# A nanobody against a NIPSNAP domain protein

Target, the NIPSNAP domain-containing protein of Ketogulonicigenium vulgare: MILEITSYTPHDGMAEAVLAHRKRGCDVRAAMGLPRGDVYLLVDGTGPVVRWLCQYPDRAAFDADMAARALSPDFAVQREEMGKLIAGFSREVFTKE

Starting nanobody: QVQLQESGGGLVQAGGSLRLSCAVSGSISSLNSVDWYRQAPGKQRELVASLYSGGRTNYADSVKGRFTITRDNAKNTVYLQMNSLKPEDTAVYYCHARRFNLDSKDDTEHYWGQGTQVTVSS

Modelled complex:
């Protein structure tokens, strides 16, 4: 079981726009037959306020998902638009123990 | 691959001005931000200013109203105009850039210049 977490730091005043945009990204994933994942908003603590989490059965499924995303014109649009809304981005990948 | 080269550092009296330049190899439009950091002896490297691809800027509180970050896309160059310089501004200034890799396995890419010395005498 693989967990992917992406974390988005919005520009000042852009948290709702980033959240909405990341939710639309889940719709793009579903249209491609990929897992939607789940979008979270930080309510307590510090750090990036918008996060997306997605589970995969194994590393091969994660790698196939990454390859599919890289070839998608619809995701290319999503990437370009998100890049304008955020001041920071990170990706972390975990194995479930 | 992106390479960054700073220039414009030097010695200046307090109250003076300097303009730093950061020449970007490759397309500056492919970067999500170009930033200036500084590091004084014995201190941690600190963010001074950021210029994001959408044109937004951000400044450290210690430099607001005195420093201005701009870019010239035709010259592939980012500038830091430093006015009303204080001895506390003495540091090595580093150009930094970020590319967000939103759909690749790689995390955010970071690029650093080698730095340029700014010395502000009292």
């Amino acid at each position: 079981m693989i967990l992917e977490i992406t974390s988005y730091t919005p520009h000042d005043g852009m948290a709702e726009a980033v959240l909405a945009h990341r939710k639309r990204g889940c719709d793009v994933r579903a249209a491609m037959g990929l897992p939607r994942g789940d979008v979270y908003l930080l309510v307590d603590g510090t750090g990036p306020v918008v996060r997306w989490l997605c589970q995969y059965p194994d590393r091969a499924a994660f790698d196939a998902d990454m390859a599919a995303r890289a070839l998608s014109p619809d995701f290319a649009v999503q990437r370009e638009e998100m890049g304008k809304l955020i001041a920071g981005f990170s990706r972390e990948v975990f194995t479930k123990e | 691959q992106v390479q960054l080269q700073e220039s414009g550092g030097g010695l200046v009296q307090a109250g003076g001005s300097l303009r730093l330049s950061c020449a970007v190899s490759g397309s500056i439009s492919s970067l999500n931000s170009v930033d200036w950091y500084r590091q004084a002896p014995g201190k941690q490297r600190e963010l001074v200013a950021s210029l994001y691809s959408g044109g937004r800027t951000n400044y450290a509180d210690s430099v607001k109203g005195r420093f201005t970050i701009t870019r010239d896309n035709a010259k592939n160059t980012v500038y830091l105009q430093m006015n009303s310089l204080k001895p506390e501004d003495t540091a090595v200034y580093y150009c930094h850039a970020r590319r967000f890799n939103l759909d690749s396995k790689d995390d955010t890419e970071h690029y650093w210049g080698q730095g340029t010395q700014v010395t502000v005498s009292s």

The site spans the target's strand from A87 to R91, neighbouring helices, and loop residues H11 and I86. The nanobody meets it mainly through CDR3, with CDR2 beside H11. Structures and binding effects are model predictions, so experiments might show otherwise.

Numbering runs sequentially along each chain, without an antibody scheme. Substitutions are always in the nanobody, and each mutant is compared with the parent sequence, the best design so far.

## The strand and the H11 loop

Problem: L102 packs against target R79 and F89, and its backbone hydrogen-bonds to R91. Claim: L102→F improves predicted binding. Agree or disagree?

Solution: Disagree; the prediction is about equal, and the parent stays. The ring keeps those contacts and also reaches target M82, G83 and I86, so there seems to be room for it, without clear benefit.

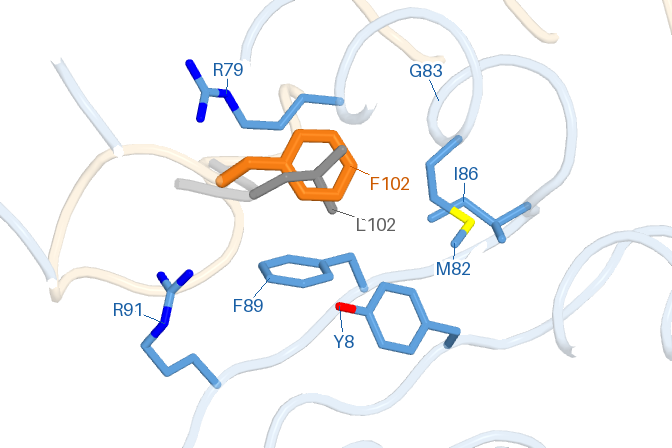
L102→F near target R79, M82 and F89, with the old side chain gray, the new one orange and target residues blue. Dashes in these pictures mark polar contacts in a single prediction; the description keeps to bonds found in a majority of the models.

Problem: Y52 rests on target H11 and A87, while D107 touches S90 and hydrogen-bonds to R91's backbone. In what direction, if any, does Y52→R/D107→P move predicted binding?

Solution: Sharply downward, with no reliable placement on the target. Arginine removes an aromatic ring and proline constrains the loop; either could be responsible.

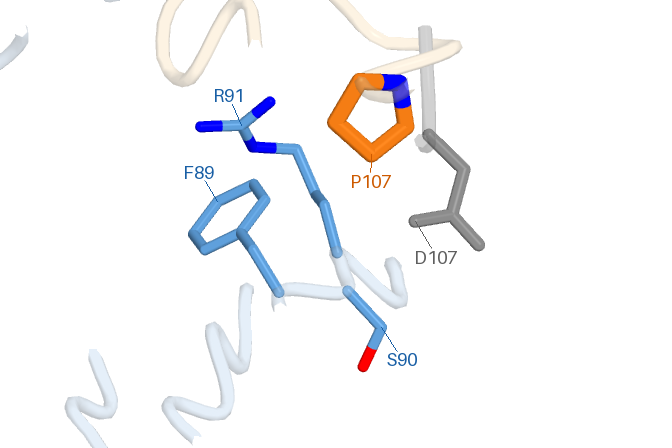
D107→P beside target F89, S90 and R91.

Problem: R56 lies against target H11, and F100 covers I86 through F89. Does R56→L/F100→D leave the target bound more firmly in the model?

Solution: No, far less firmly in the prediction, and the docking becomes uncertain. Burying aspartate's charge on a largely nonpolar patch is a plausible cause, though it is not isolated.

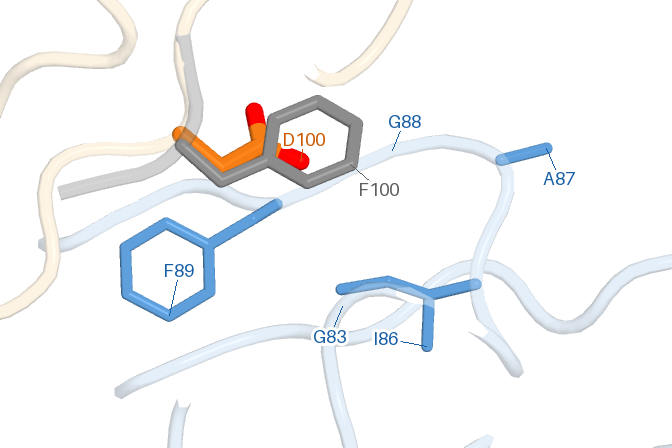
F100→D overlaid on the parent's pose, near target I86, A87 and F89.

Problem: Y52 and R56 both contact target H11. Evaluate Y52→N/R56→E against the parent sequence.

Solution: It is predicted to underperform badly, with no dependable binding geometry. A small amide and an acid may cover the histidine ring poorly.

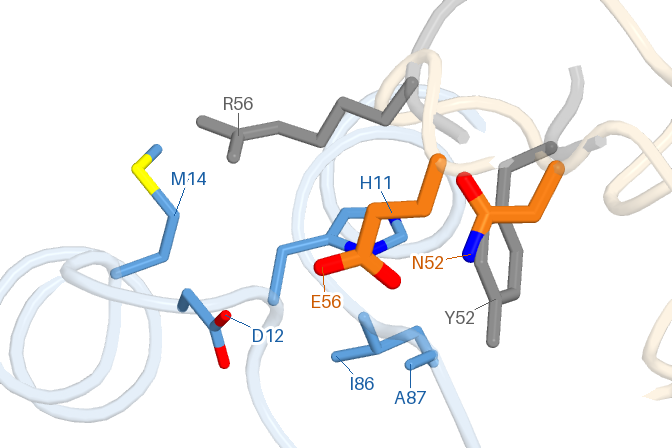
Y52→N/R56→E around target H11, D12 and A87.

Problem: K105 forms a salt bridge with target D63, touches M66 and sits near the like-charged R59. T108 hydrogen-bonds to target F89's backbone. Tag the prediction for K105→R/T108→S: better, worse or tie.

Solution: Worse, and the model cannot settle on a pose. Both substitutions are conservative, but keeping a charge and a hydroxyl apparently does not preserve the fit.

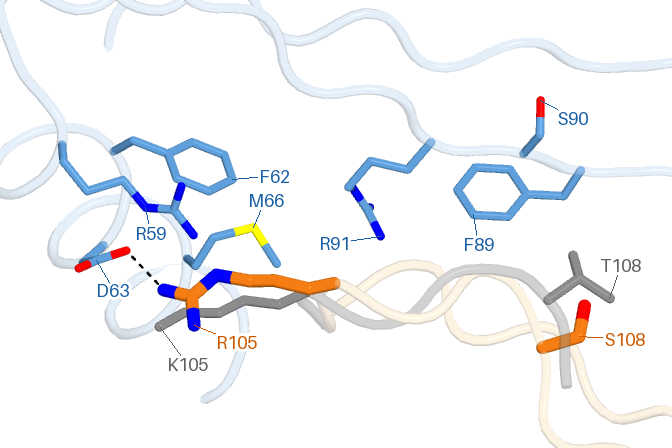
K105→R/T108→S near target R59, D63, M66 and F89.

Problem: D107 contacts target S90 and the backbone of R91. Claim: D107→G makes a better predicted binder. Agree or disagree?

Solution: Agree, it is predicted to bind better and becomes the parent sequence. Glycine only grazes target F89 and R91, so its contacts do not explain the gain. Its flexible backbone may help CDR3 settle along the strand.

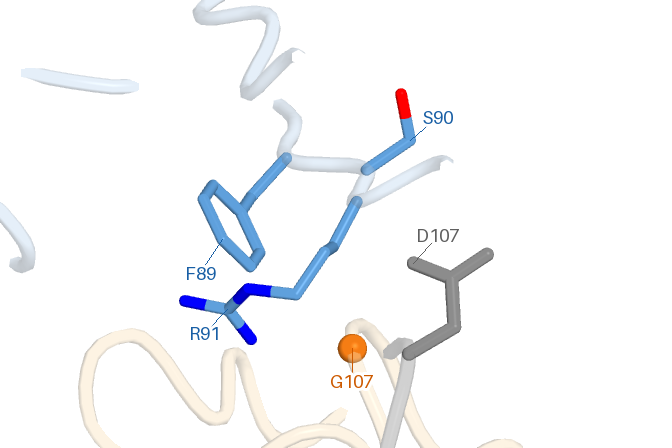
D107→G beside target F89, S90 and R91.

## CDR3 and its neighbouring loops

Problem: Y52 touches target H11 and A87, and R98 hydrogen-bonds to A87's backbone. N101 and L102 bond to target R91 through their backbones, with L102 now packing on R79, M82 and F89. Which way does Y52→L/R98→K/N101→Y/L102→S move predicted binding?

Solution: Downward. L52 retains only target H11, K98 keeps its hydrogen bond, Y101 leans on R79 and F89, and S102 merely brushes R91. Nanobody D106 gains a backbone bond to target R91, but F100 loses A87 and D103 loses its salt bridge with R79. The losses probably outweigh the gains.

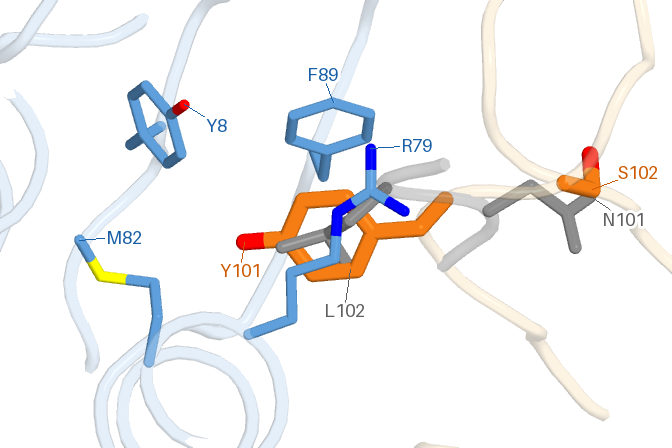
N101→Y/L102→S near target R79, M82 and F89, with the parent overlaid on the new pose.

Problem: L102 nestles against target R79, M82 and F89, while G107 skims the strand. Is L102→R/G107→D expected to hold the target more firmly?

Solution: No, the expected hold is much weaker, with no trustworthy pose. Restoring aspartate undoes the earlier gain, and arginine may be repelled by target R79.

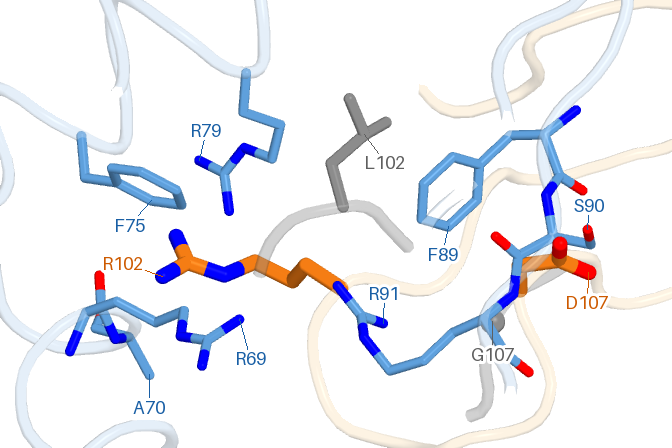
L102→R/G107→D overlaid on the parent's pose, near target R79, F89 and R91.

Problem: Y52 contacts target H11 and A87, F100 covers I86 through F89, S104's backbone bonds to R91, and G107 grazes the strand. Evaluate Y52→T/F100→D/S104→T/G107→R.

Solution: It falls far below the parent in predicted binding and has no convincing pose. Losing both aromatic rings is a likely burden, but individual effects cannot be separated.

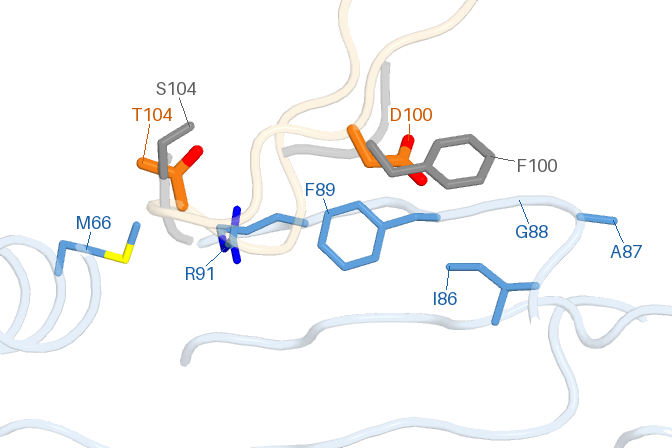
F100→D/S104→T overlaid on the parent's pose, near target I86, F89 and R91.

Problem: L102 packs on target R79, M82 and F89; G107 lies lightly against F89 and R91. Tag the prediction for L102→I/G107→T: better, worse or tie.

Solution: Much worse, with placement uncertain. Both new side chains branch next to the backbone, which may hinder the loop's preferred shape.

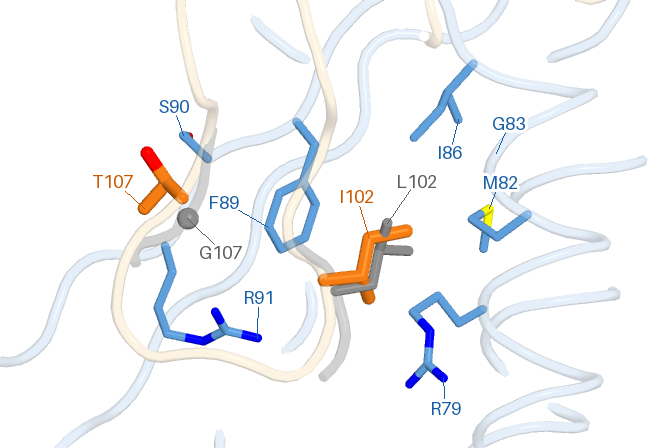
L102→I/G107→T near target R79, M82, F89 and R91.

Problem: Y52 packs against target H11 and A87. Claim: Y52→L alone improves predicted binding. Agree or disagree?

Solution: Disagree; predicted binding is far worse, and no pose is secure. Hydrophobicity alone seems unable to replace tyrosine's flat ring and hydroxyl. The earlier mutant containing L52 suffered less, so context appears to matter.

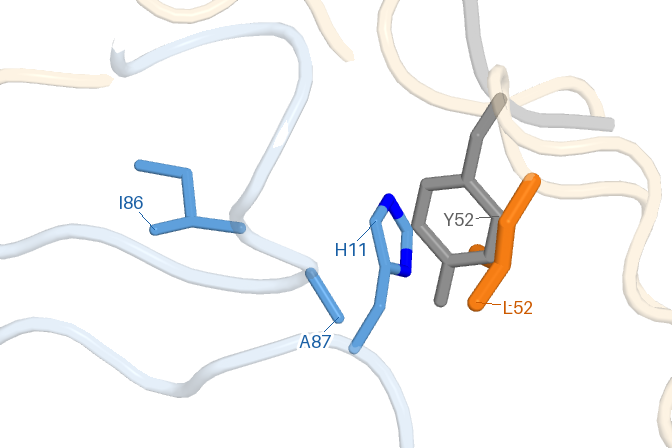
Y52→L beside target H11, I86 and A87.

Problem: R56 rests on target H11, and E109 has no consistent target contact. In what direction does R56→I/E109→S move predicted binding?

Solution: Upward, making this the new parent sequence. I56 still packs on H11, and S109 has no steady partner. The contacts do not reveal which substitution helps, though H11 apparently needs no positive charge beside it.

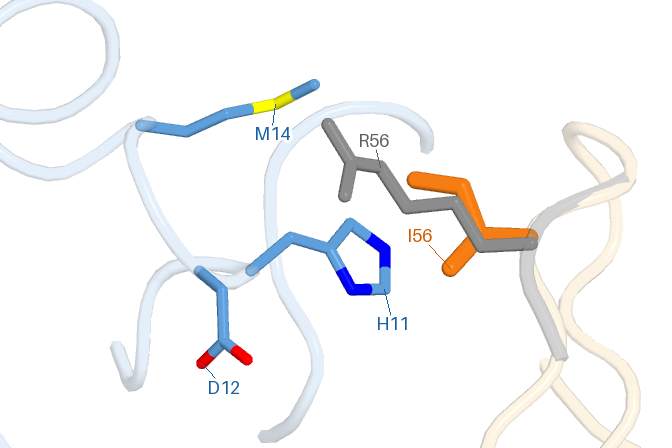
R56→I near target H11, D12 and M14.

## The surface from G83 to F89

Problem: F100 lies across target I86, A87, G88 and F89. Does F100→N give a firmer modelled grip?

Solution: No, the modelled grip is far weaker, with no reliable pose. Asparagine is uncharged, so this suggests that losing the large nonpolar ring is damaging in itself.

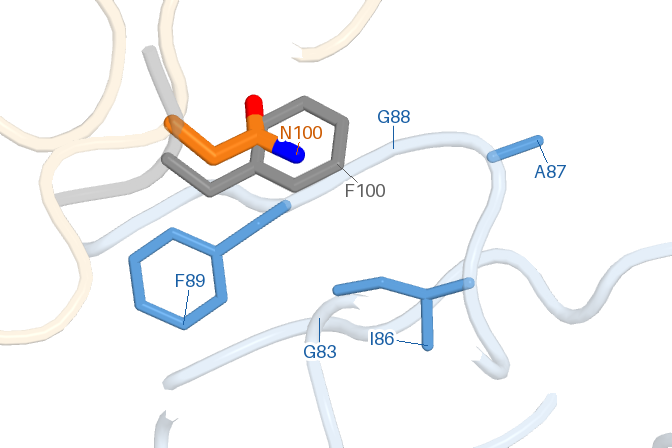
F100→N against target I86, A87, G88 and F89.

Problem: N32, in CDR1, makes only glancing contact with target G83. Evaluate N32→T.

Solution: It is predicted to underperform severely, and its placement is unclear. So faint a contact does not explain this; asparagine may support the nanobody's own loop structure.

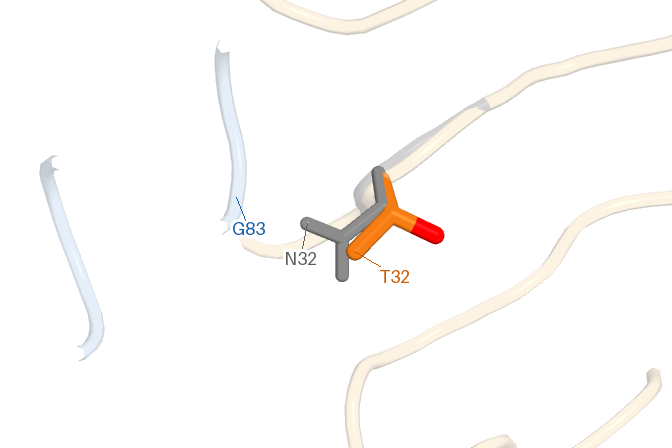
N32→T overlaid on the parent's pose, beside target G83.

Problem: R98 bonds to target A87's backbone, F100 covers I86 through F89, and N101 and L102 bond to R91, with L102 also touching R79, M82 and F89. Tag the prediction for R98→L/F100→Y/N101→D/L102→I: better, worse or tie.

Solution: Far worse, without a dependable pose. Leucine cannot supply arginine's side-chain hydrogen bond, though any of these substitutions could contribute.

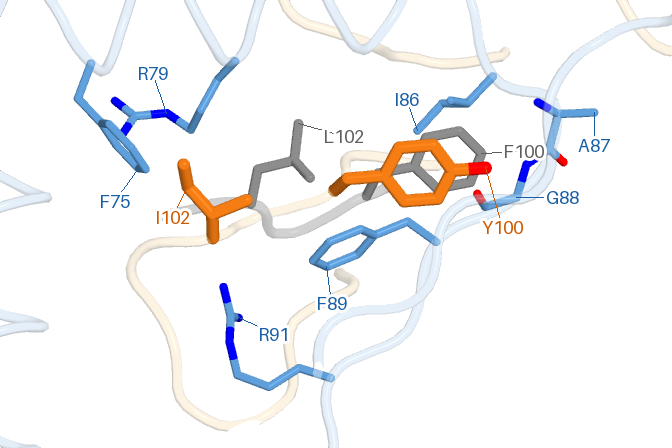
F100→Y/L102→I near target R79, I86, F89 and R91.

Problem: F100 packs along target I86 through F89. Claim: F100→Y alone gives a better predicted binder. Agree or disagree?

Solution: Disagree; it is predicted to bind worse. Tyrosine hydrogen-bonds to the backbone of target A87 and G88, but packing on A87 is lost, as is nanobody L102's contact with M82. Accommodating the hydroxyl may shift the loop.

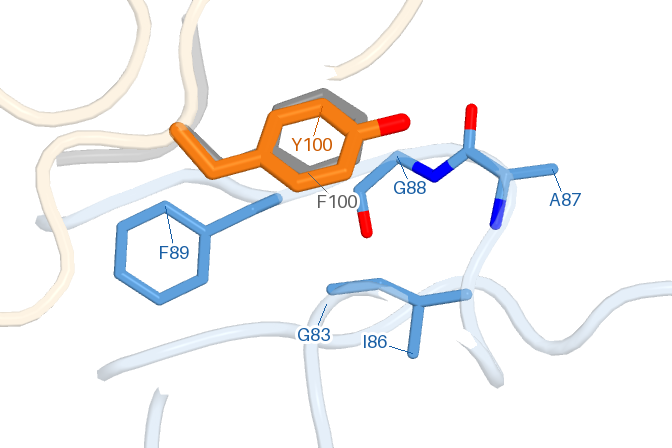
F100→Y beside target I86, A87, G88 and F89.

## The helices beside CDR3

Problem: K105 now packs on target F62 and M66, and pairs with D63 near the positive R59. Which way does K105→T move predicted binding?

Solution: Downward. Threonine keeps the packing and avoids the like charge, but loses the D63 salt bridge, while nanobody D103 loses its own with target R79. Those losses may account for the decline.

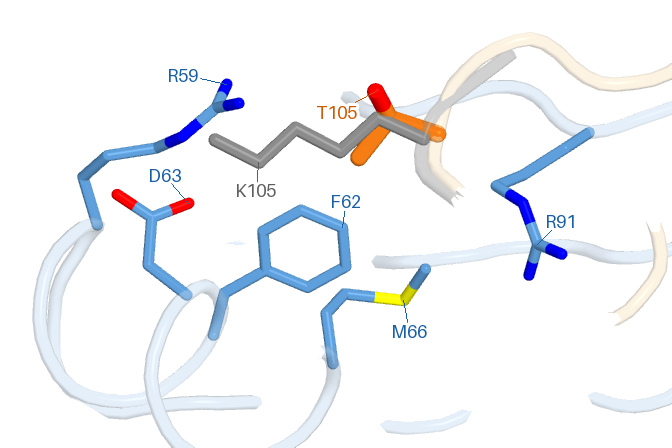
K105→T among target R59, F62, D63 and M66.

Problem: L102 packs on target R79, M82 and F89, and K105 touches F62, D63 and M66. S104 and D106 bond to target R91 through their backbones. Is L102→F/S104→I/K105→I/D106→E predicted to bind more firmly?

Solution: Yes, the prediction is firmer, and this becomes the parent sequence. F102 adds target I86, I104 keeps its backbone bond, I105 touches only F62, and E106 grazes R91. Nanobody D103 gains contact with target A70. Better nonpolar packing may compensate for the lost D63 salt bridge, but no single substitution earns the credit, and L102→F alone was previously a tie.

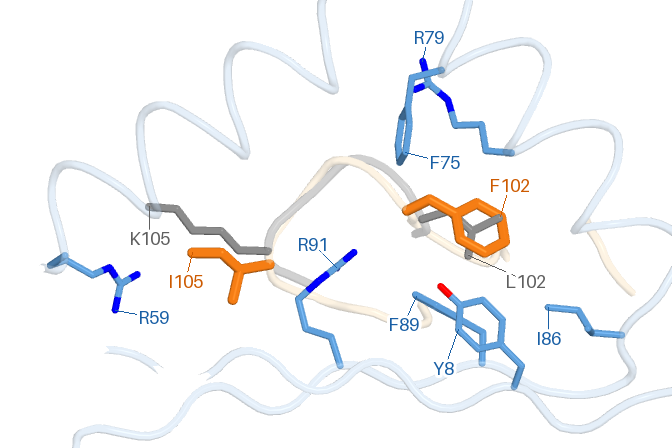
L102→F/K105→I near target R59, R79, I86 and F89.

Problem: F100 covers target I86 through F89, while F102 packs on R79, M82, I86 and F89. Evaluate F100→M/F102→Y.

Solution: It is predicted to underperform by a wide margin. M100 loses target A87 and G88, Y102 loses M82 and I86, and nanobody D103 parts from R79. A flexible chain and a hydroxyl-bearing ring probably fit this surface less closely than two phenylalanines.

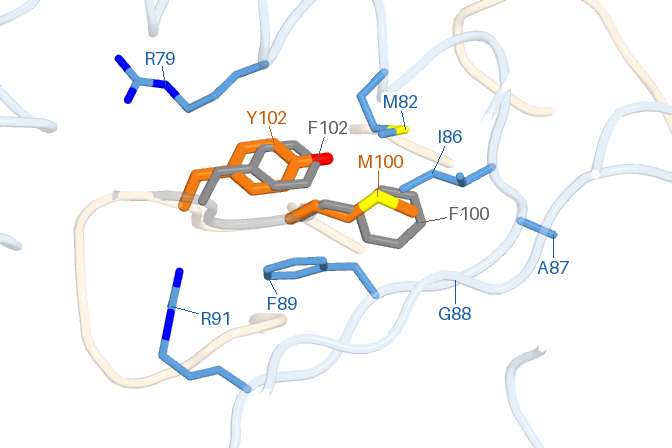
F100→M/F102→Y near target R79, M82, I86 and F89.

## What this target wants

The best design carries R56→I/L102→F/S104→I/K105→I/D106→E/D107→G/E109→S and is predicted to bind far better than the start, with a confidently modelled interface.

Final nanobody: QVQLQESGGGLVQAGGSLRLSCAVSGSISSLNSVDWYRQAPGKQRELVASLYSGGITNYADSVKGRFTITRDNAKNTVYLQMNSLKPEDTAVYYCHARRFNFDIIEGTSHYWGQGTQVTVSS

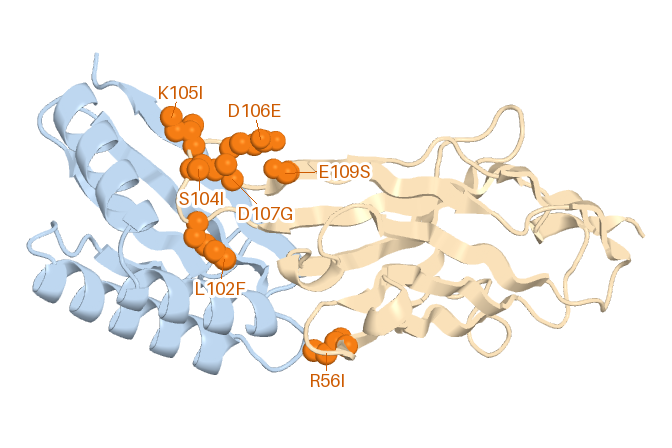
The final complex, with the target pale blue, the nanobody pale orange and side chains that differ from the start as orange spheres.

The predictions favor phenylalanine at nanobody position 100, over target I86 through F89, and leucine or phenylalanine at 102, against R79, M82 and F89. Beside target H11, they favor tyrosine at 52 and accept isoleucine at 56.

Polar contacts hold CDR3 along the target's strand in the model: R98 and T108 bond to the backbone of A87 and F89, while the backbones of 101, 102 and 104 bond to R91. Nanobody D103 supplies an acid for target R79, and several poorer mutants lose that salt bridge. Glycine is favored at 107, and isoleucine at 105 suits target F62, at least alongside its companion substitutions.

The predictions argue against polar residues at 100, even tyrosine, against replacing Y52 or N32, and against threonine alone at 105. With less certainty, since they appear only in combinations, they also disfavor serine, arginine, isoleucine or tyrosine at 102 and proline, threonine or arginine at 107.